Scientist: The target is an AsnC family transcriptional regulator from Sphingomonadaceae, possibly just one domain of it.

Target sequence: MMQRFFIFVQAATGKASELGVAIAKSRISYIKDISSISGKWDLLLRVEIDGRRDVSQDVISQLFRFPNIVKTKTVVAYAVYDPADYTLEDDFD

Starting nanobody, numbered sequentially: QVQLQESGGGLVQAGGSLRLSCAASGTSVSSYNMGWYRQAPGKERELVAGIFISGSTIYADSVKSRFTISRDNAKNTVYLQMNSLKPEDTAVYYCAALGIEEDSEFYWGQGTQVTVSS

Here is the predicted structure of the unmutated complex.
């Protein structure tokens, strides 16, 4: 059973692009994509991992390799609103 | 607030040894992934050795078998034993901590200089 997490990453000043490339090149298998985002955070990592594995041990510890990370925020994402589970007839009276 | 203080750097001849210490305050070293990083002039900061909360360790390929990271919870201190030092090990060495909670932040020491003369 796969669980989804999003990790917001703040990079060292001027290092966001370099950090994103470094994480991508590391080929960490449970990091499914990396987005550059606007606002306070620089990168967004989408993580999918077996739900019986400890995210802190398997994912957050791997980020230790990237010294251009300043801070992170990790959120769990539950896929409870899948459009494929709804039809137009179900949404109307 | 987490504070880290490195010590033990200095000048040493090639082939020699040094032991770096990183004393933590404001937290327990057992609650964080702890590590040593180094930065040589004109180069990027790189991980040298890490010790995870679990006790597992990682090392850069360039220092494997020569350097040993360890943790003393009673002294709230992390050590880096550096043996068979080479001129290319010359750098500023930084201690760092990274938590594994929902909000995580790198905490850095101020660094200690290691200079290996040939």
């Amino acid at each position: 059973m796969m669980q989804r997490f999003f990790i917001f990453v703040q990079a060292a000043t001027g290092k966001a692009s370099e950090l994103g490339v470094a994480i991508a090149k590391s080929r960490i298998s449970y990091i499914k994509d990396i987005s550059s985002i606007s606002g306070k955070w620089d990168l967004l990592l989408r993580v999918e991992i077996d739900g019986r594995r400890d995210v802190s041990q398997d994912v957050i510890s791997q980020l230790f390799r990237f010294p251009n990370i300043v801070k992170t925020k990790t959120v769990v994402a539950y896929a409870v609103y899948d459009p494929a589970d709804y039809t137009l007839e179900d949404d109307f009276d | 607030q987490v504070q880290l203080q490195e010590s033990g750097g200095g000048l040493v001849q090639a082939g020699g040894s040094l032991r770096l210490s990183c004393a933590a305050s404001g937290t327990s070293v057992s609650s964080y992934n702890m590590g040593w990083y180094r930065q040589a002039p004109g180069k990027e900061r790189e991980l040298v050795a890490g010790i995870f909360i679990s006790g597992s360790t990682i090392y850069a390929d360039s220092v494997k078998s020569r350097f040993t990271i360890s943790r003393d919870n009673a002294k709230n201190t992390v050590y880096l034993q550096m043996n068979s030092l080479k001129p290319e090990d010359t750098a500023v060495y930084y201690c760092a901590a990274l938590g594994i909670e929902e909000d995580s932040e790198f905490y850095w020491g101020q660094g200690t200089q290691v200079t290996v003369s040939s």

All structures and binding effects here are computed, and none is measured.

With the starting nanobody as the reference, what does L98->W in CDR3 do?

Colleague: It is predicted to be severely damaging. The binder's L98 rests against F64 on a target helix, and with tryptophan no reliable binding pose emerges. The larger ring probably doesn't fit there.

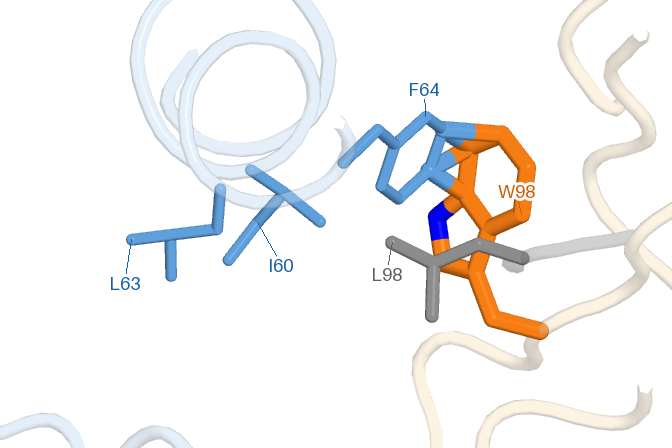
L98->W beside target I60, L63 and F64, with the old side chain gray, the new one orange and target residues blue. Throughout, dashed lines are the polar contacts of just the one model drawn; the text goes by what most predictions agree on, which may be fewer bonds.

Scientist: What about E101->G, in the same loop?

Colleague: That comes out ahead in the prediction and becomes the reference. The glutamate only grazes target I60, and glycine makes no lasting contact. The contacts don't explain the gain, though glycine may let the loop bend more comfortably.

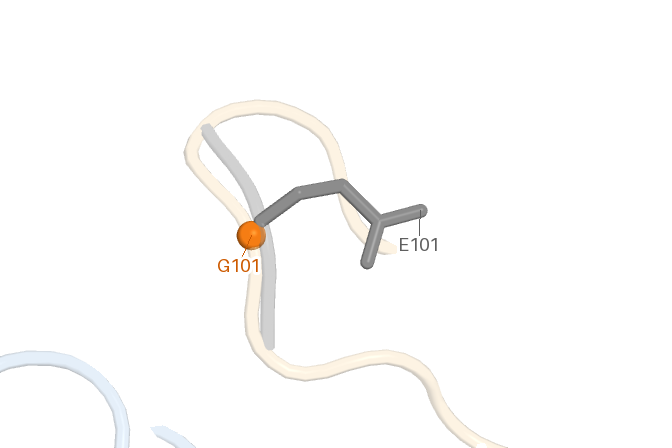
E101->G, with no target residue near enough to draw.

Scientist: And its neighbor, I100->S?

Colleague: It is predicted to be tolerated, with no real change, so the reference keeps isoleucine. Serine loses the packing against target S56 and I60 but retains the backbone hydrogen bond to S56. A hydrophobic side chain seems dispensable here.

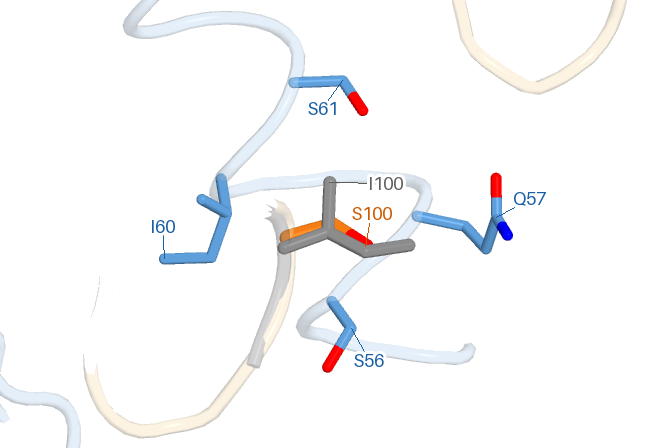
I100->S near target S56, Q57, I60 and S61.

Scientist: How does F52->L in CDR2 fare?

Colleague: It is predicted to improve binding and joins E101->G in the reference. Phenylalanine lies against target S61 and F64, while leucine keeps only F64. Elsewhere, binder N33 now packs against S61, I58 against R65 and A96 against F64, although binder R45 leaves target P67. A smaller hydrophobic residue may let its neighbors settle around the helix.

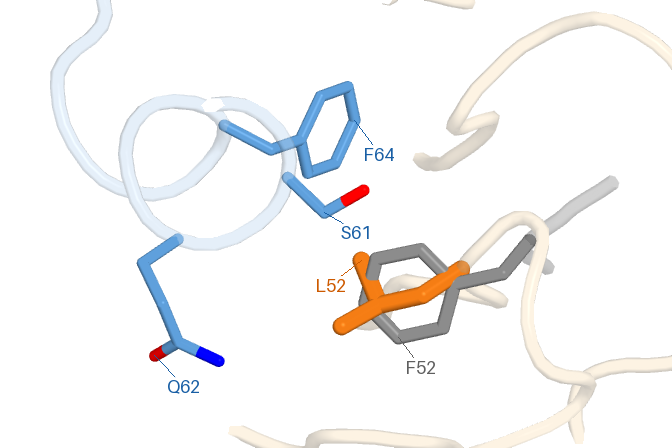
F52->L beside target S61, Q62 and F64.

Scientist: What happens with M34->L/I100->L?

Colleague: The pair scores below the reference. In CDR1, either residue at 34 just brushes target F64. Leucine at 100 still meets target I60 but loses both the packing and the backbone hydrogen bond with S56. That loss could be the cost, but an effect of M34->L can't be excluded.

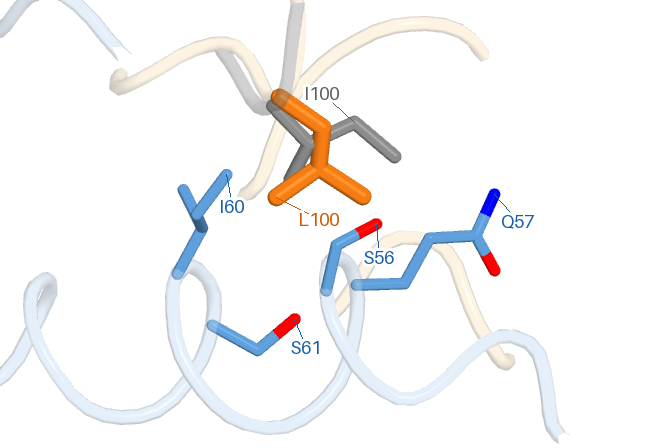
I100->L near target S56, Q57, I60 and S61.

Scientist: And G99->N/E102->G, both in CDR3?

Colleague: Together they are predicted to impair binding. Asparagine at 99 loses glycine's faint contact with target I60. Glycine at 102 keeps the backbone pairing with T74, on a target strand, and adds another hydrogen bond to it. However, the contacts that binder N33, I58 and A96 gained with F52->L disappear, despite new ones elsewhere. The loop may sit differently, through either edit.

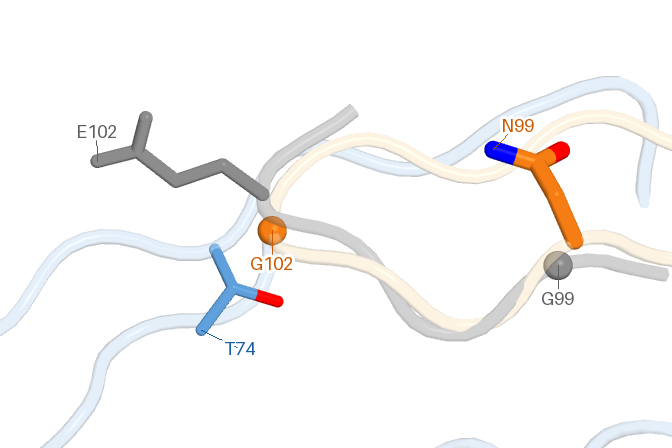
G99->N/E102->G, with target T74.

Scientist: What does A97->I/E102->Y give?

Colleague: It falls far behind in the prediction, with no dependable pose. In the reference, binder A97 hardly reaches target F64, and E102 pairs with target T74 through its backbone. Both replacements are bulkier and might disturb the loop, but their effects can't be separated.

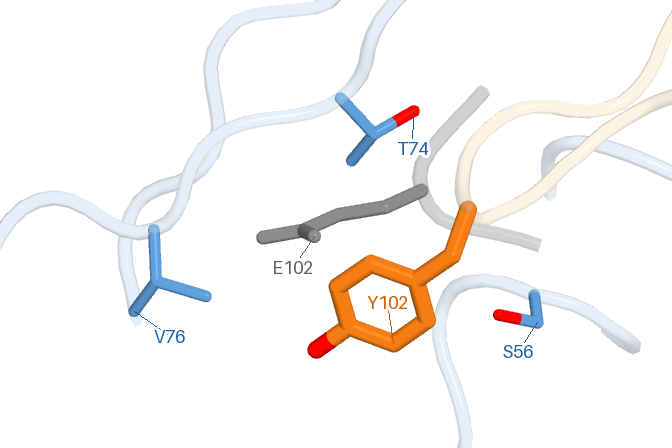
E102->Y laid onto the reference pose, near target S56, T74 and V76.

Scientist: Suppose the step is I100->Y/G101->F.

Colleague: That scores below the reference. Phenylalanine at 101 goes from glycine's glancing contact with target I60 to lying against F5, S56, V59 and T74, with a backbone hydrogen bond to T74. But tyrosine at 100 lets go of target S56 and I60, binder N33 trades target S61 for I60, and binder Y37 stops packing against target F64. The new patch apparently doesn't repay what is lost along the helix.

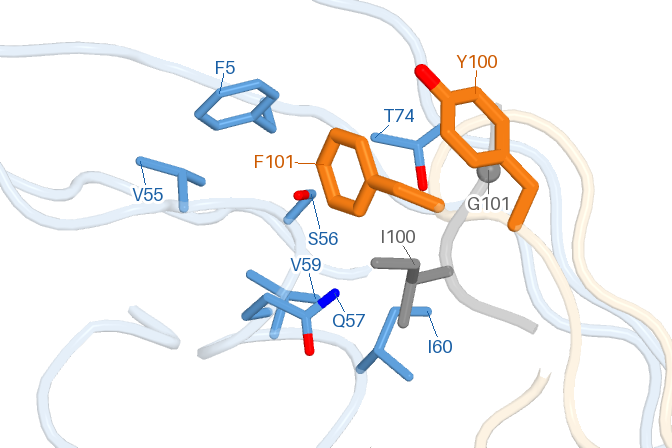
I100->Y/G101->F among target F5, V55, S56, Q57, V59, I60 and T74.

Scientist: How about I100->Q/D103->Y?

Colleague: It comes out level in the prediction and isn't kept. Glutamine exchanges target S56 and I60 for packing and a hydrogen bond with Q57. Tyrosine replaces the aspartate's salt bridge to target K73 with packing against that lysine. The salt bridge therefore looks replaceable, at least in this combination.

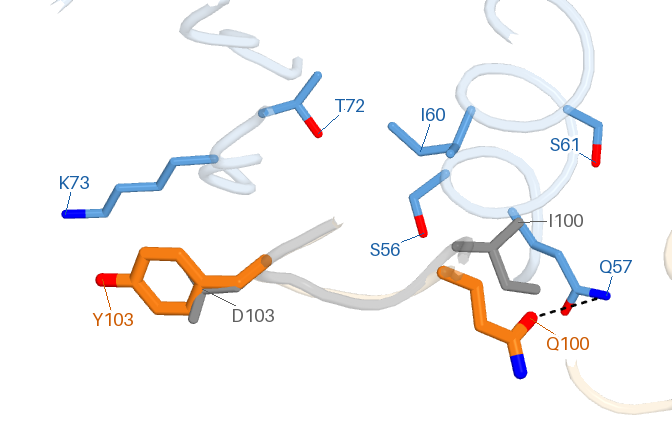
I100->Q/D103->Y near target S56, Q57, I60, S61, T72 and K73.

Scientist: What does F106->L do, toward the end of CDR3?

Colleague: It is predicted to impair binding sharply. The phenylalanine sits against target F64 and I69. Leucine keeps F64 and the backbone pairing with target V70, but touches P67 in place of I69. Binder L47 and A96 also lose target F64, and L98 loses L63, which a new salt bridge from binder E102 to target K73 doesn't offset. The ring probably holds this hydrophobic cluster together.

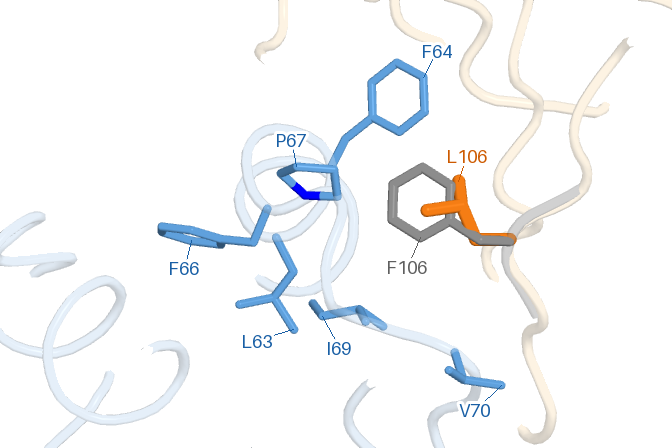
F106->L among target L63, F64, F66, P67, I69 and V70.

Scientist: And I53->Q/I100->S?

Colleague: This pair is predicted to be advantageous, and both edits enter the reference. Position 53, in CDR2, stays peripheral, skimming target S61 instead of Q57. Serine at 100 keeps the backbone hydrogen bond to target S56 and, this time, the packing with S56 and I60. Framework residue Y37 gains a hydrogen bond to the backbone of target R65. I100->S alone was neutral, which hints at a role for Q53, but that was before F52->L, so the credit remains uncertain.

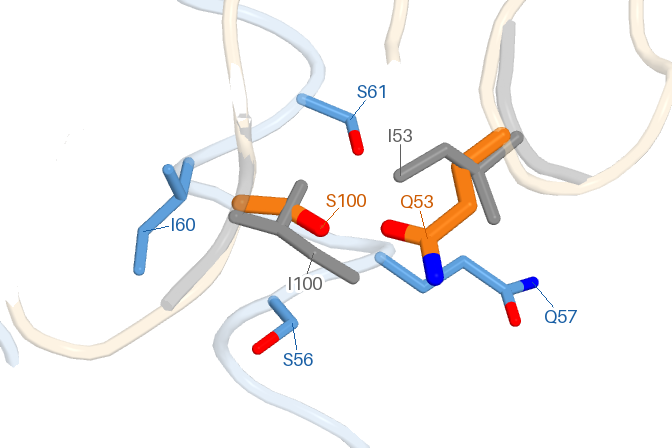
I53->Q/I100->S near target S56, Q57, I60 and S61.

Scientist: What does F106->L do on this new reference?

Colleague: Again it scores far below. Here phenylalanine contacts target F64, F66, P67 and I69, and leucine retains only P67, plus the backbone pairing with V70. Binder Y37 loses its bond to target R65, and binder L98 leaves target L63. In both backgrounds, being hydrophobic seems insufficient without the ring's size and shape.

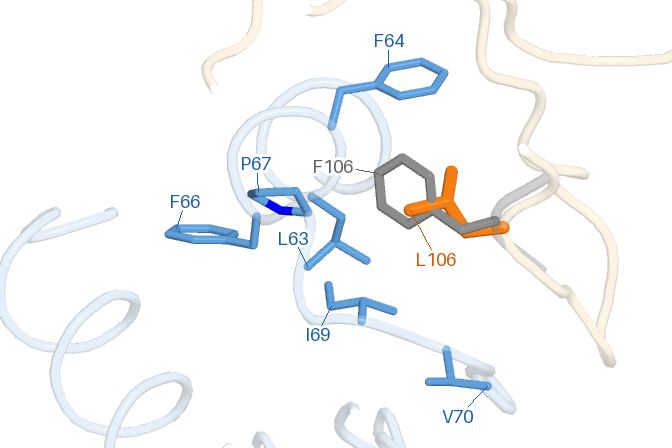
F106->L on the updated reference, among target L63, F64, F66, P67, I69 and V70.

Scientist: What about S104->Y in CDR3?

Colleague: It is predicted to be very damaging. Like serine, tyrosine pairs with the backbone of target T72, and its ring adds contacts with I60 and L63. Binder I58 also reaches target S61 and F64. Yet binder N33 loses its hydrogen bond and packing with S61, and Y37 its bond to target R65. The ring may wedge against the helix and displace the binder.

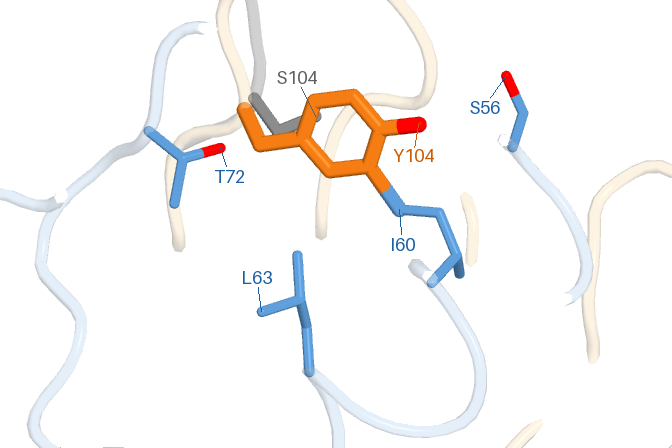
S104->Y beside target S56, I60, L63 and T72.

Scientist: And S100->K/S104->N?

Colleague: That design comes out far behind in the prediction. Lysine at 100 gives up serine's backbone hydrogen bond and packing, leaving a marginal contact with target S56. Asparagine at 104 preserves the pairing with target T72. Despite some new packing elsewhere, binder N33 and Y37 lose the same bonds as with S104->Y. That fits a shortage of room at 104, though the lysine could also be responsible.

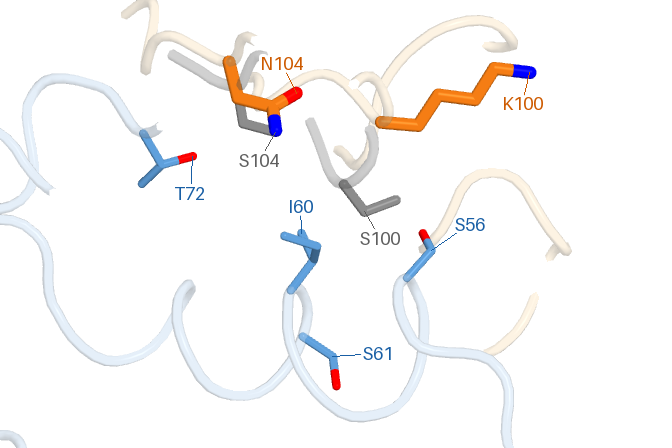
S100->K/S104->N near target S56, I60, S61 and T72.

Scientist: How does E102->D compare?

Colleague: It is predicted to be tolerated, with no clear gain, so glutamate stays. Aspartate keeps the charge and the backbone pairing with target T74, and binder D103 adds packing against target K73. Shortening the side chain probably matters little because the contact runs through the main chain.

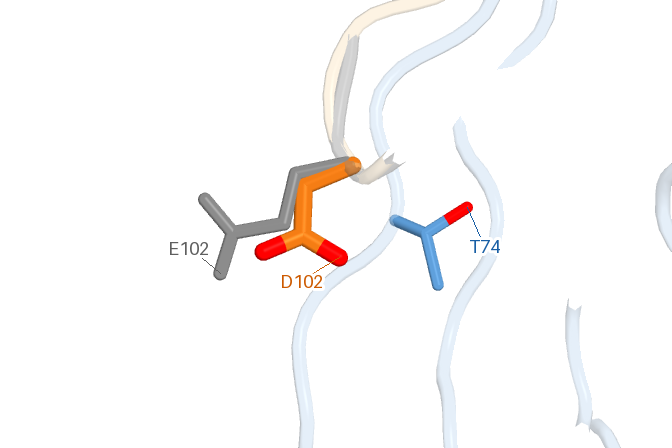
E102->D beside target T74.

Scientist: What comes of M34->Q/L98->W?

Colleague: It scores far below the reference, and the pose shifts. Glutamine at 34 loses methionine's slight contact with target F64. Tryptophan at 98 touches target I60 and F64, where leucine touches L63 and F64. Binder N33 comes away from target S61, and Y37 loses its bond to target R65. Since L98->W alone was heavily penalized, crowding at 98 is the likelier cause.

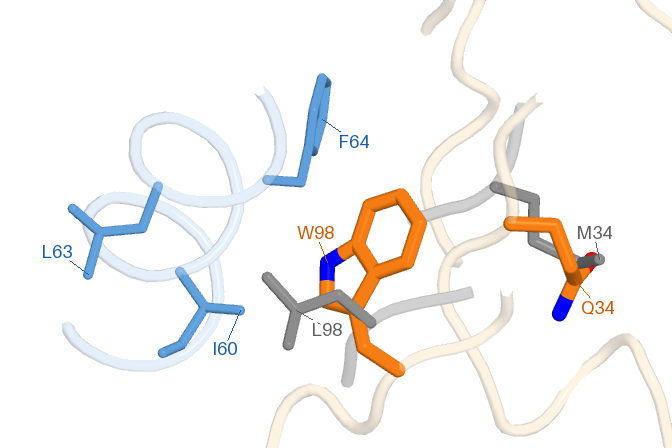
M34->Q/L98->W, with target I60, L63 and F64.

Scientist: And G99->P/F106->I?

Colleague: The pair is predicted to be highly damaging, and no trustworthy pose is found. Proline restricts the backbone where glycine lightly touches target I60, and isoleucine removes the ring that meets target F64, F66, P67 and I69. The F106->L steps make the missing ring a plausible cause, but proline may contribute.

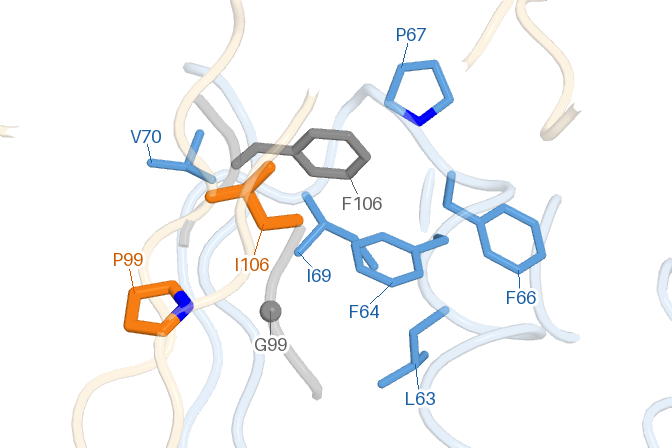
G99->P/F106->I, with target L63, F64, F66, P67, I69 and V70.

Scientist: Which design is best overall?

Colleague: The one carrying F52->L/I53->Q/I100->S/E101->G. It scores far above the start, with a confidently predicted interface.

Final sequence: QVQLQESGGGLVQAGGSLRLSCAASGTSVSSYNMGWYRQAPGKERELVAGILQSGSTIYADSVKSRFTISRDNAKNTVYLQMNSLKPEDTAVYYCAALGSGEDSEFYWGQGTQVTVSS

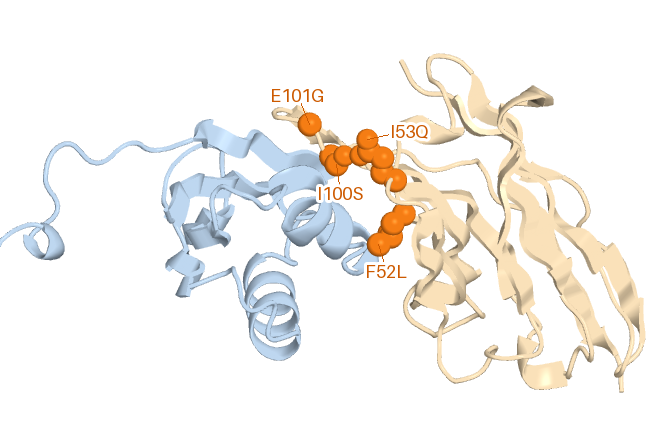
The whole final complex, with the target pale blue, the binder pale orange and side chains that differ from the start as orange spheres.

Scientist: So what does this target want from a binder?

Colleague: The predictions favor a snug hydrophobic surround for target F64, supplied by binder Y37, L47, L52, A96, L98 and F106. Phenylalanine is preferred at 106, where it also covers target F66, P67 and I69. Leucine does better than phenylalanine at 52 and much better than tryptophan at 98.

They also favor CDR3 running along the target's strand, with the backbones of binder 102, 104 and 106 bonded to target T74, T72 and V70. Small side chains suit that loop: serine at 104, glycine at 101, and serine at 100, which keeps the backbone bond to target S56. Either acidic residue serves at 102, and binder D103's salt bridge to target K73 appears negotiable.

The things to avoid are bulk at binder 98 or 104, loss of the ring at 106, and new contacts that cost the hydrogen bonds from binder N33 to target S61 and from binder Y37 to the backbone of target R65. Several designs gain contacts and still come out behind in the prediction, so preserving the fit around the target's helix seems to matter more than touching more of it.